# Mutating an antibody Fv against Mmf1

The surface this antibody covers on the mitochondrial protein Mmf1 is made largely of loops, where prolines and other nonpolar residues lie among polar and charged side chains. Nothing here has been measured: every structure and every effect on binding is a model's prediction.

Target sequence: MLKSSSRLLSLYHFSPLSRLVTSSPRFSAQYTISRTYQARFHRQSVNMSGMTPIFAKDACPPAGPYSQAIRANGQLFVSGQIPADATGNLVEGNIGEKTQVCCNNIKAILDAAGSSVDKVVKVNVFITDMANFAEMNATYEKFFTHKPARSCVAVAQLPKGVPVEIECIALE

Starting Fv: VH: QITLKESGPTLVKPTQTLTLTCTFSGFSSDEYGVIISWIRQPPGKALEWLALITWSDKEYNNPSLKSRLTVTKDTSKNQVVLTMTNMDPVDTATYYCARSLIFKPFEYWGQGTLVTVSS VL: DIQMTQSPSSLSTSVGDRVTITCRASQGLVFDLAWYQQKPGKAPKLLIYEASDLQSGVASRFSGSGSGTDFTFTISSLQPEDVATYFCQQYQKLPRTFGQGTKLEIK

This is the structural model for those sequences.
């Protein structure tokens, strides 16, 4: 496997977060009133590009140059969630427990966006071994009871060596 | 320019509680994805990671220290505070605070403060 | 917890020599392995992240390689200012853990 793929992942230590922090003193000043900032931005998010990032304090923060979700075109595009909590702690346990943490992160992100799990229309599930499919699916079906469209595929590797990652698209 | 500096007592008696303050500048601890960690290094020994506090006030403490640690954050003062209870001579170390992004190595370190635990 | 084991614990070599330090993780890592340099009385300085990526402002004689459980740190041509202790660190899983360090000296 070529290390060049990991270089693309590593580019986020050049991360837009650093540039946003250092290049936007006015945003930093507004950030010091963060409790007001969070309430106002969260409820009045209008972005000149037609895209609004979602910030969910109870989900795992982004591990790279991406948002937890983007609101656009009446939809929420939720980034892939790994089985890590809001502190970045990777959950110990079986695939079912890890799938549950991915689902918990998705719920926290949808809640922060003012949406809900029952508004999810598309799910992509990435696992590293199809032998885990049945156990993953047992947890999945209890969470996505409205049966949104889904793809589940096996991949060679996922971030942090996790065995499962889940992304979704939801209506706002 | 991002900087961090540790402050607090340099001598603590066994059983006392240690309180250290990390004062920083050049960033806000509420910036998305920012983490402040506490790390210590006993003289001549390996670094040991102690705890973190996130931009959203979530705390994780090293389980090996059995809940002796509390980390709190005051964004308005640009400060993060470590409290460590029931100090023992084996806790003698240089204590550092460090800034990173979540899932990233420690890019910025304070200069460290030596805490000696004796008599 | 992921245990990090470094080898050797110390080494003494000559200016211009190639230096190699190894680090073994008790569990496989994907990319989240860093190398730090620490000079006496100073805080650690990040040199290498993601196992092989050079931190900005770090000299090109420093490099890292490896994957899974076995990682290597290399100084291609030792300079006098490279006298320090070097540590590996995993940041894949909490708690973050460090190798015990390798003390590098010039003979």
């Amino acid at each position: 496997m070529l290390k060049s793929s990991s270089r693309l992942l590593s580019l986020y230590h050049f991360s837009p977060l650093s540039r946003l922090v250092t290049s936007s003193p006015r945003f930093s000043a507004q950030y010091t009133i963060s409790r007001t900032y969070q309430a106002r931005f969260h409820r009045q998010s209008v972005n000149m590009s037609g895209m609004t990032p979602i910030f969910a304090k109870d989900a795992c923060p982004p591990a790279g140059p991406y948002s937890q979700a983007i609101r656009a075109n009446g939809q929420l595009f939720v980034s892939g969630q790994i089985p890590a909590d809001a502190t970045g702690n990777l959950v110990e346990g079986n695939i079912g427990e890890k799938t549950q943490v991915c689902c918990n992160n998705i719920k926290a992100i949808l809640d922060a966006a003012g949406s809900s799990v029952d508004k999810v229309v598309k799910v992509n599930v990435f696992i590293t071994d199809m032998a885990n499919f049945a156990e993953m699916n047992a947890t999945y079906e209890k969470f996505f009871t409205h049966k949104p469209a889904r793809s589940c595929v096996a991949v060679a590797q996922l971030p942090k060596g996790v065995p499962v990652e889940i992304e979704c698209i939801a209506l706002e | 320019q991002i900087t961090l500096k540790e402050s607090g007592p340099t001598l603590v008696k066994p059983t006392q509680t240690l309180t250290l303050t990390c004062t920083f500048s050049g960033f806000s601890s509420d910036e998305y994805g920012v983490i402040i960690s506490w790390i210590r290094q006993p003289p001549g020994k390996a670094l040991e990671w102690l705890a973190l506090i996130t931009w959203s006030d979530k705390e994780y403490n090293n389980p090996s220290l059995k809940s002796r640690l509390t980390v709190t954050k005051d964004t308005s003062k640009n400060q993060v505070v470590l409290t460590m209870t029931n100090m023992d001579p084996v806790d003698t170390a240089t204590y550092y605070c460090a800034r990173s992004l979540i899932f990233k190595p420690f890019e910025y370190w304070g200069q460290g403060t030596l805490v000696t635990v004796s008599s | 917890d992921i245990q990090m084991t470094q080898s050797p614990s110390s080494l003494s070599t000559s200016v211009g020599d190639r230096v190699t330090i190894t680090c073994r993780a008790s569990q496989g890592l994907v990319f989240d392995l860093a190398w730090y340099q620490q000079k006496p009385g100073k805080a650690p300085k990040l040199l290498i992240y993601e196992a092989s990526d050079l931190q900005s402002g770090v000299a090109s004689r420093f490099s890292g390689s490896g994957s899974g459980t076995d990682f290597t740190f290399t100084i291609s041509s030792l300079q006098p200012e490279d006298v320090a202790t070097y540590f590996c660190q995993q940041y894949q899983k909490l708690p973050r853990t460090f190798g015990q360090g390798t003390k590098l000296e010039i003979k």

Binder residues are marked HC (heavy chain) or LC (light chain), and unmarked residues belong to the target. Numbering is sequential along each chain.

At the start, HC Ile102 and HC Phe103 of CDR-H3 lie against Cys60, Pro61, Ala63, Gly88 and Lys160. Salt bridges join HC Lys58 to Asp58, LC Asp32 to Lys160, and LC Lys93 to Glu92.

## Round 1: LC Asp53Thr and LC Arg96Tyr

Neither LC Asp53 in CDR-L2 nor LC Arg96 in CDR-L3 steadily touches the target. When both mutations are modeled, the complex is greatly destabilized, so the starting design remains the running best. No reliable pose emerges, and the original contacts do not explain the loss.

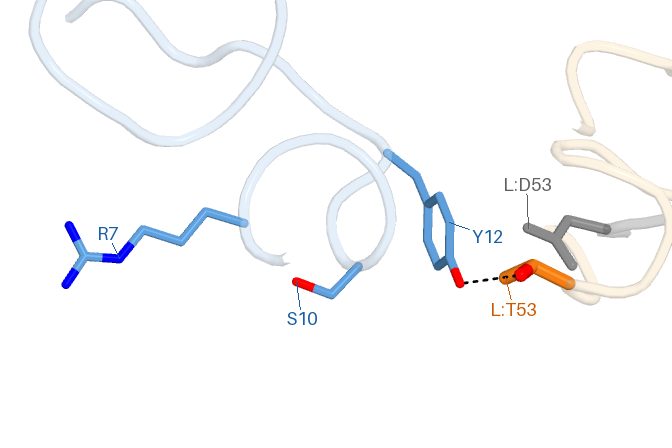
LC Asp53Thr, with the old side chain gray, the new one orange, and target Arg7, Ser10 and Tyr12 blue. The close-ups each come from a single predicted structure, whose polar contacts are dashed; the text goes by what most predictions agree on, which may be fewer bonds.

## Round 2: HC Tyr32Phe and HC Tyr60Leu

HC Tyr32 in CDR-H1 rests on Phe55 and Pro62 and hydrogen-bonds to Gln68, while HC Tyr60 in CDR-H2 covers Thr87 and Asn89. The variant is predicted to engage the target far less strongly than the running best, and is dropped.

Phenylalanine keeps the packing but lacks the hydroxyl for Gln68, and leucine only grazes Asn89. The binder also shifts and loses its salt bridge to Asp58. Any of these losses could contribute.

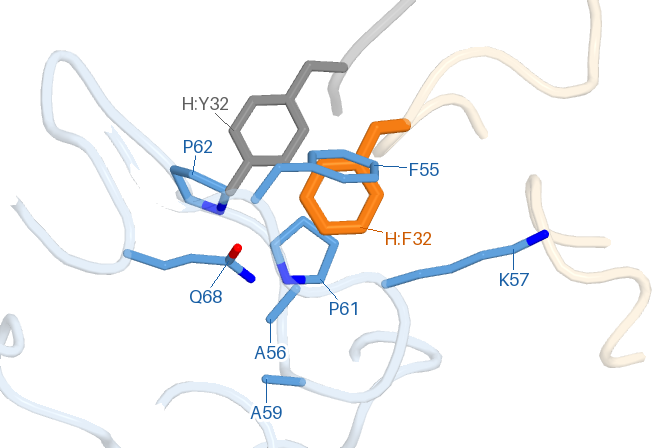
HC Tyr32Phe with target Phe55, Lys57, Pro61, Pro62 and Gln68.

## Round 3: HC Leu101Val, HC Ile102Arg, LC Glu50Asp and LC Leu94Glu

HC Ile102 sits against Pro61 and Gly88, and LC Leu94 in CDR-L3 against Asn89. The other two make no lasting contact. I'd call this set a heavy loser for predicted binding, and it is discarded.

There is no trustworthy pose to inspect. Putting charges where nonpolar side chains packed may be costly, because charged groups resist giving up their water.

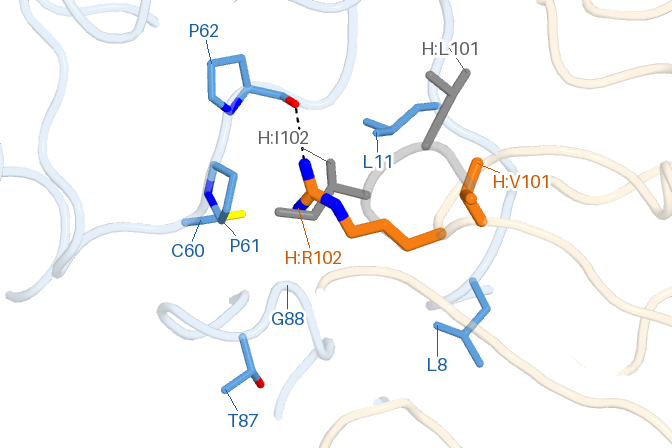
HC Ile102Arg and HC Leu101Val with target Cys60, Pro61, Pro62, Thr87 and Gly88.

## Round 4: HC Asp30Phe, HC Lys104Tyr, HC Glu107Gln and LC Phe31Thr

None of these residues, spread over CDR-H1, CDR-H3 and CDR-L1, has a steady target partner. There is reason to expect that the mutations make binding weaker, so they are not kept.

HC Phe30 merely brushes Arg43. The pose moves, and although new heavy-chain packing appears, LC Val30 and LC Gln92 no longer lie against Lys160, nor HC Tyr60 against Asn89. The harm may therefore be indirect.

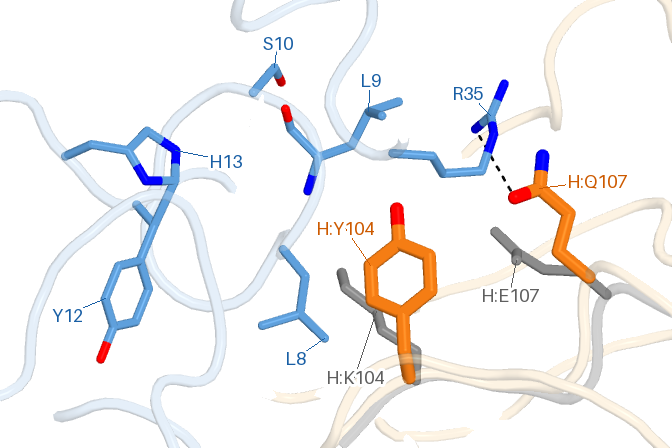
HC Lys104Tyr and HC Glu107Gln with target Leu8, Leu9, Tyr12, His13 and Arg35.

## Round 5: HC Trp55Phe and LC Gln92Leu

HC Trp55 in CDR-H2 leans on Lys57. LC Gln92 in CDR-L3 lies along Lys160 and hydrogen-bonds to its backbone. The pair is predicted to be beneficial for binding, and becomes the running best.

In a shifted pose, the smaller HC Phe55 ring meets target Phe55 and Pro61. LC Leu92 gives up the hydrogen bond but touches both Leu90 and Lys160. Better nonpolar matching is a plausible reason, though neither mutation can take sole credit.

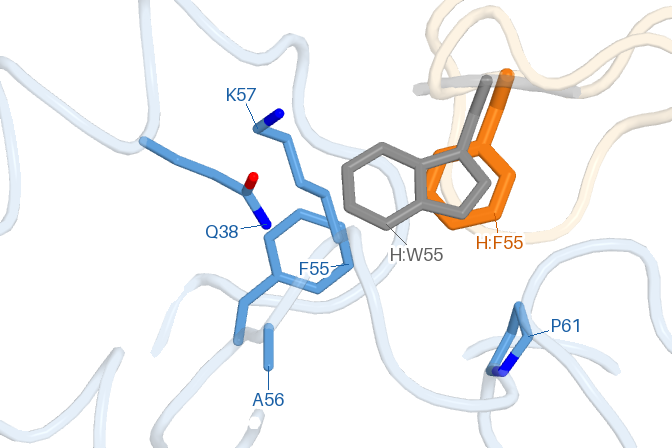
HC Trp55Phe with target Phe55, Lys57 and Pro61.

## Round 6: LC Phe31Tyr, LC Asp32Phe, LC Glu50Thr and LC Ser52Tyr

In CDR-L1, LC Phe31 now rests on Met1, Leu2 and Lys3, and LC Asp32 pairs with Lys160. In CDR-L2, LC Glu50 grazes Lys3 and Arg7, and LC Ser52 hydrogen-bonds to Lys3. Modeling the mutations leaves the complex severely destabilized, and they are rejected.

The pose is uncertain, but phenylalanine cannot form a salt bridge with Lys160, which makes it a reasonable suspect.

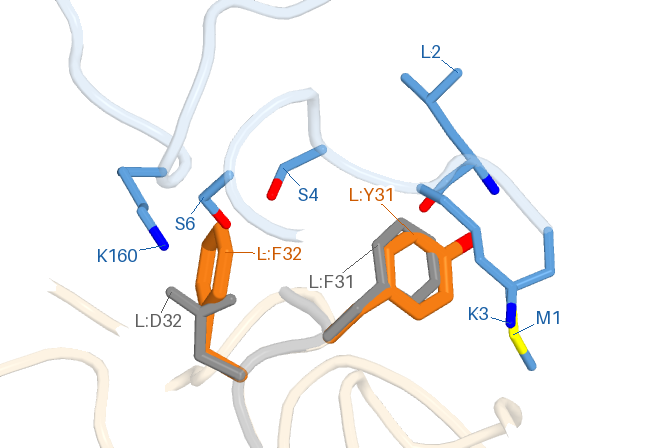
LC Phe31Tyr and LC Asp32Phe laid onto the earlier pose, with target Met1, Leu2, Lys3 and Lys160.

## Round 7: HC Thr54Arg and LC Leu94Glu

HC Thr54 in CDR-H2 skims Ala86 and Thr87. LC Leu94 packs against Asn89 and hydrogen-bonds to it through its own backbone. The modeled variant engages the target much less strongly than the running best, and is set aside.

Arginine gains hydrogen bonds to Asn89 and the Thr87 backbone, but glutamate hardly reaches Asn89. The binder shifts, losing the Asp58 salt bridge and aromatic packing against Pro61 and Pro62. The new bonds apparently cannot repay those losses.

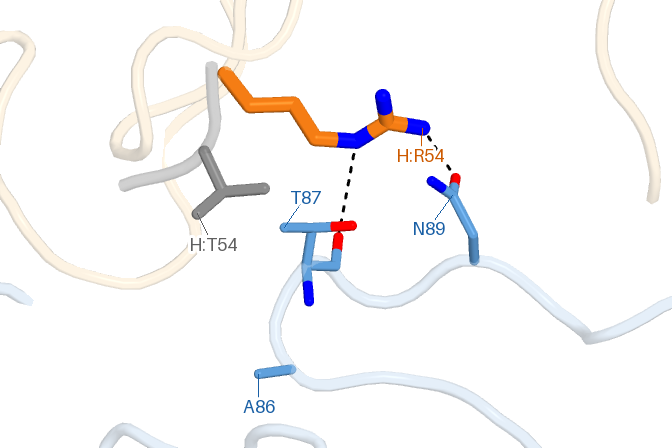
HC Thr54Arg with target Ala86, Thr87 and Asn89.

## Round 8: LC Phe31Leu and LC Tyr49Phe

LC Phe31 lies on the target's N-terminus, and framework residue LC Tyr49 just reaches Arg7. I'd call the pair neutral for predicted binding, and the running best stands. Neither replacement holds a contact, suggesting that these N-terminal interactions contribute little.

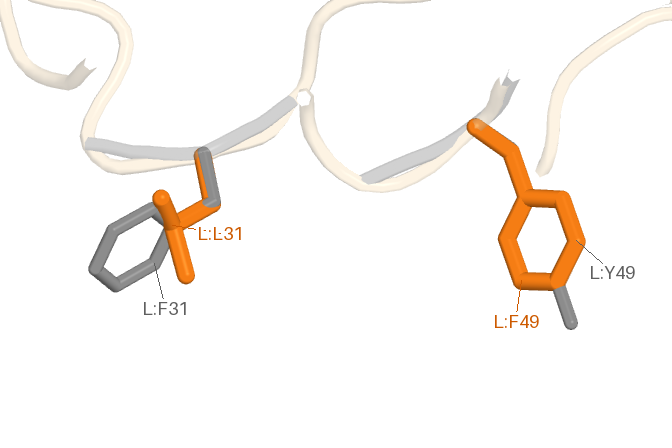
LC Phe31Leu and LC Tyr49Phe, with the old binder laid onto the new pose.

## Round 9: HC Gly33Asn, HC Ser56Val, HC Glu59Lys and LC Leu94Gln

HC Gly33 in CDR-H1 has no steady partner. In CDR-H2, HC Ser56 grazes Lys57 and HC Glu59 grazes Thr87, while LC Leu94 holds Asn89. There is reason to expect stronger binding from this set, and all four mutations are carried forward.

HC Asn33 hydrogen-bonds to the Pro62 backbone, and HC Val56 settles against Phe55 and Lys57. HC Lys59 remains marginal. LC Gln94 keeps Asn89 and adds hydrogen bonds to Thr87, which HC Leu52 and HC Thr54 now press against too. The gain may come from either target loop or both.

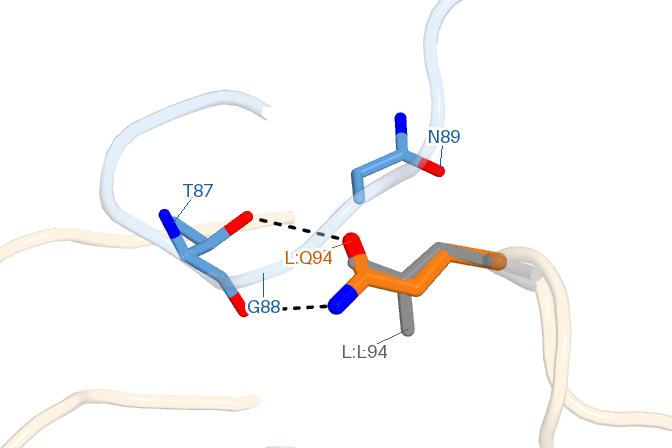
LC Leu94Gln with target Thr87, Gly88 and Asn89, the old binder laid onto the new pose.

## Round 10: LC Asp53Glu and LC Ser56Ile

Both CDR-L2 residues lack steady target contacts. Relative to the running best, the mutations are predicted to be neutral for binding, and are not adopted. The new side chains also find no partner, which probably explains the result.

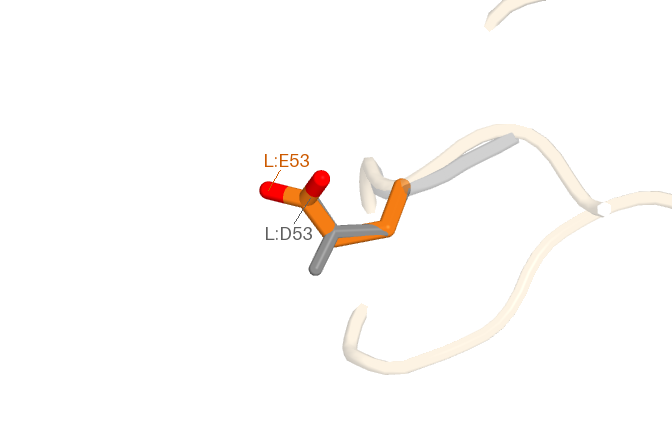
LC Asp53Glu, with the old binder laid onto the new pose.

## Round 11: HC Tyr108Trp and LC Gln94Leu

HC Tyr108 in CDR-H3 makes no regular contact, whereas LC Gln94 bonds to Thr87 and Asn89. When these mutations are modeled, the stability of the complex is essentially unaffected, and the running best stays.

Tryptophan finds no partner. The restored leucine loses the Thr87 hydrogen bonds but keeps Asn89, and HC Ile102 regains Gly88, lost in round 9. This suggests that glutamine was not the main source of that round's gain.

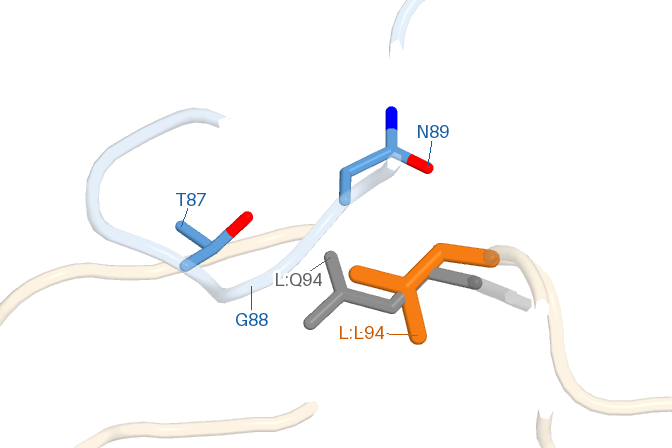
LC Gln94Leu with target Thr87, Gly88 and Asn89.

## Round 12: HC Val56Thr and HC Tyr60Glu

HC Val56 touches Phe55 and Lys57, and HC Tyr60 touches Thr87. The variant is computed to engage the target about as strongly as the running best, and does not replace it.

Threonine, branched like valine, preserves the same packing. Glutamate lets go of Thr87, so the tyrosine ring appears dispensable here.

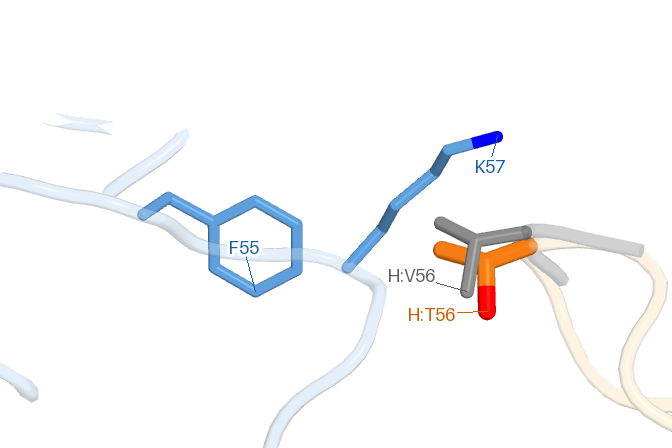
HC Val56Thr with target Phe55 and Lys57.

## Round 13: HC Tyr32Pro and HC Tyr60Ala

HC Tyr32 now lies against Phe55 and Pro62, without its earlier bond to Gln68, and HC Tyr60 still meets Thr87. I'd call this pair a winner for predicted binding, and it becomes the running best.

Proline makes no steady contact, alanine still reaches Thr87, and HC Ile102 recovers Gly88 as the pose shifts. Contacts alone explain little. Perhaps smaller side chains let the loops seat better, or proline stiffens CDR-H1. Round 2 changed the same positions, but with different residues in a different background.

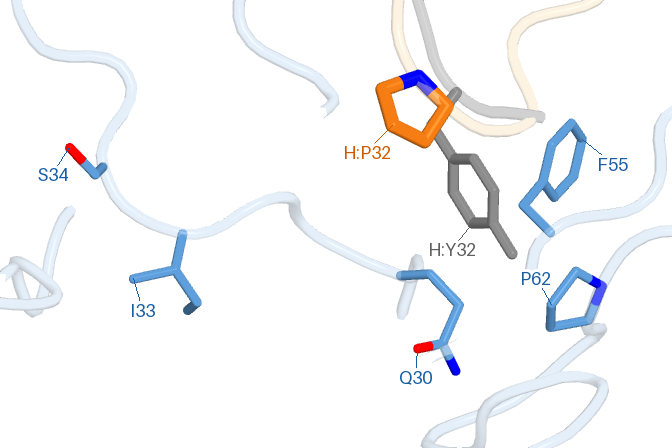
HC Tyr32Pro with target Gln30, Ile33, Ser34, Phe55 and Pro62.

## Round 14: HC Phe55Val and LC Leu92Met

HC Phe55 covers target Phe55 and Pro61, while LC Leu92 spans Leu90 and Lys160. There is reason to expect that these mutations weaken binding, and they are left behind.

Valine loses the ring's contacts, methionine only skims Leu90, and HC Asn33 loses its bond to Pro62. Both replacements are nonpolar, so size and shape seem to matter at one or both sites.

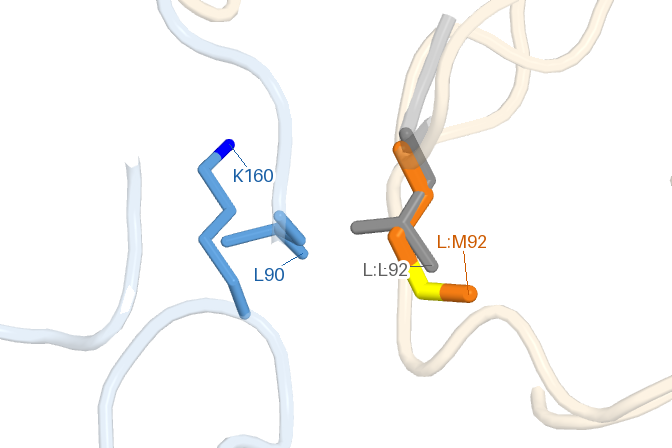
LC Leu92Met with target Leu90 and Lys160.

## Round 15: LC Asp53Gln and LC Ser56Thr

These CDR-L2 residues still have no steady hold on the target. The pair is predicted to be neutral for binding, and the running best is unchanged. Neither new residue makes lasting contact, consistent with round 10.

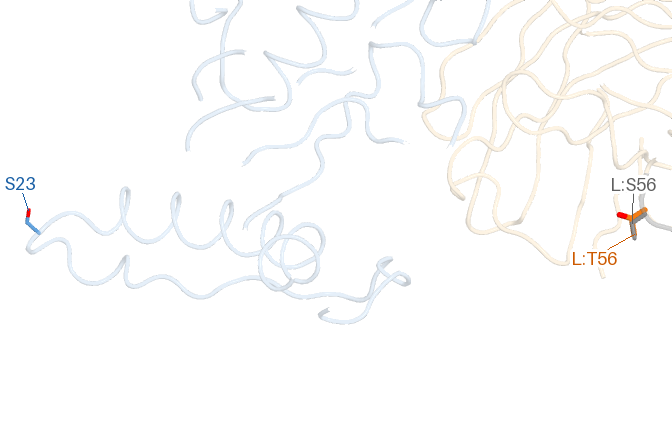
LC Ser56Thr with target Ser23.

## The resulting design

The best design overall comes from round 13 and is predicted to bind far better than the start. Its HC carries Tyr32Pro, Gly33Asn, Trp55Phe, Ser56Val, Glu59Lys and Tyr60Ala, and its LC carries Gln92Leu and Leu94Gln.

Final Fv: VH: QITLKESGPTLVKPTQTLTLTCTFSGFSSDEPNVIISWIRQPPGKALEWLALITFVDKKANNPSLKSRLTVTKDTSKNQVVLTMTNMDPVDTATYYCARSLIFKPFEYWGQGTLVTVSS VL: DIQMTQSPSSLSTSVGDRVTITCRASQGLVFDLAWYQQKPGKAPKLLIYEASDLQSGVASRFSGSGSGTDFTFTISSLQPEDVATYFCQQYLKQPRTFGQGTKLEIK

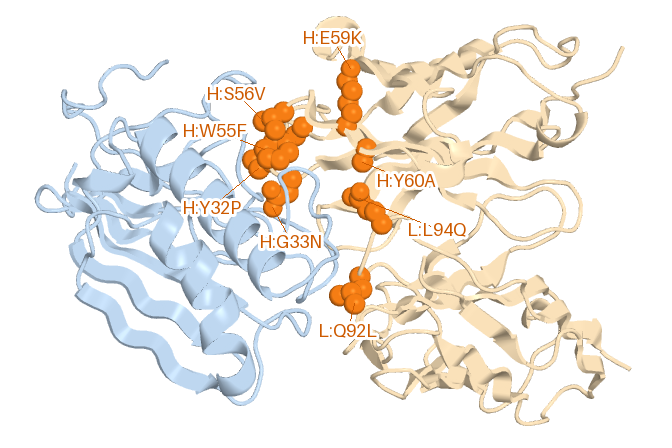
The final complex, with the target pale blue, the binder pale orange, and side chains that differ from the start as orange spheres.

## What Mmf1 wants from a binder

The predictions favor well-fitted nonpolar side chains: HC Phe55 against target Phe55 and Pro61, and LC Leu92 against Leu90 and Lys160. They also favor a small branched residue at HC position 56 and a hydrogen bond from HC Asn33 to the Pro62 backbone. Leucine and glutamine both serve at LC position 94 to hold Asn89, and HC Pro32 does well with HC Ala60. These preferences all come from grouped mutations, so individual contributions remain inferences.

Every improved design retains HC Ile102 and HC Phe103 against the target loops, along with HC Lys58, LC Asp32 and LC Lys93, the charged partners of Asp58, Lys160 and Glu92.

The predictions disfavor combinations that break the Asp58 or Lys160 salt bridges, put arginine at HC position 102 or glutamate at LC position 94, or give up the packing of HC Phe55 and LC Leu92. Sets confined to residues without steady target contacts bring no predicted gain and sometimes do considerable harm.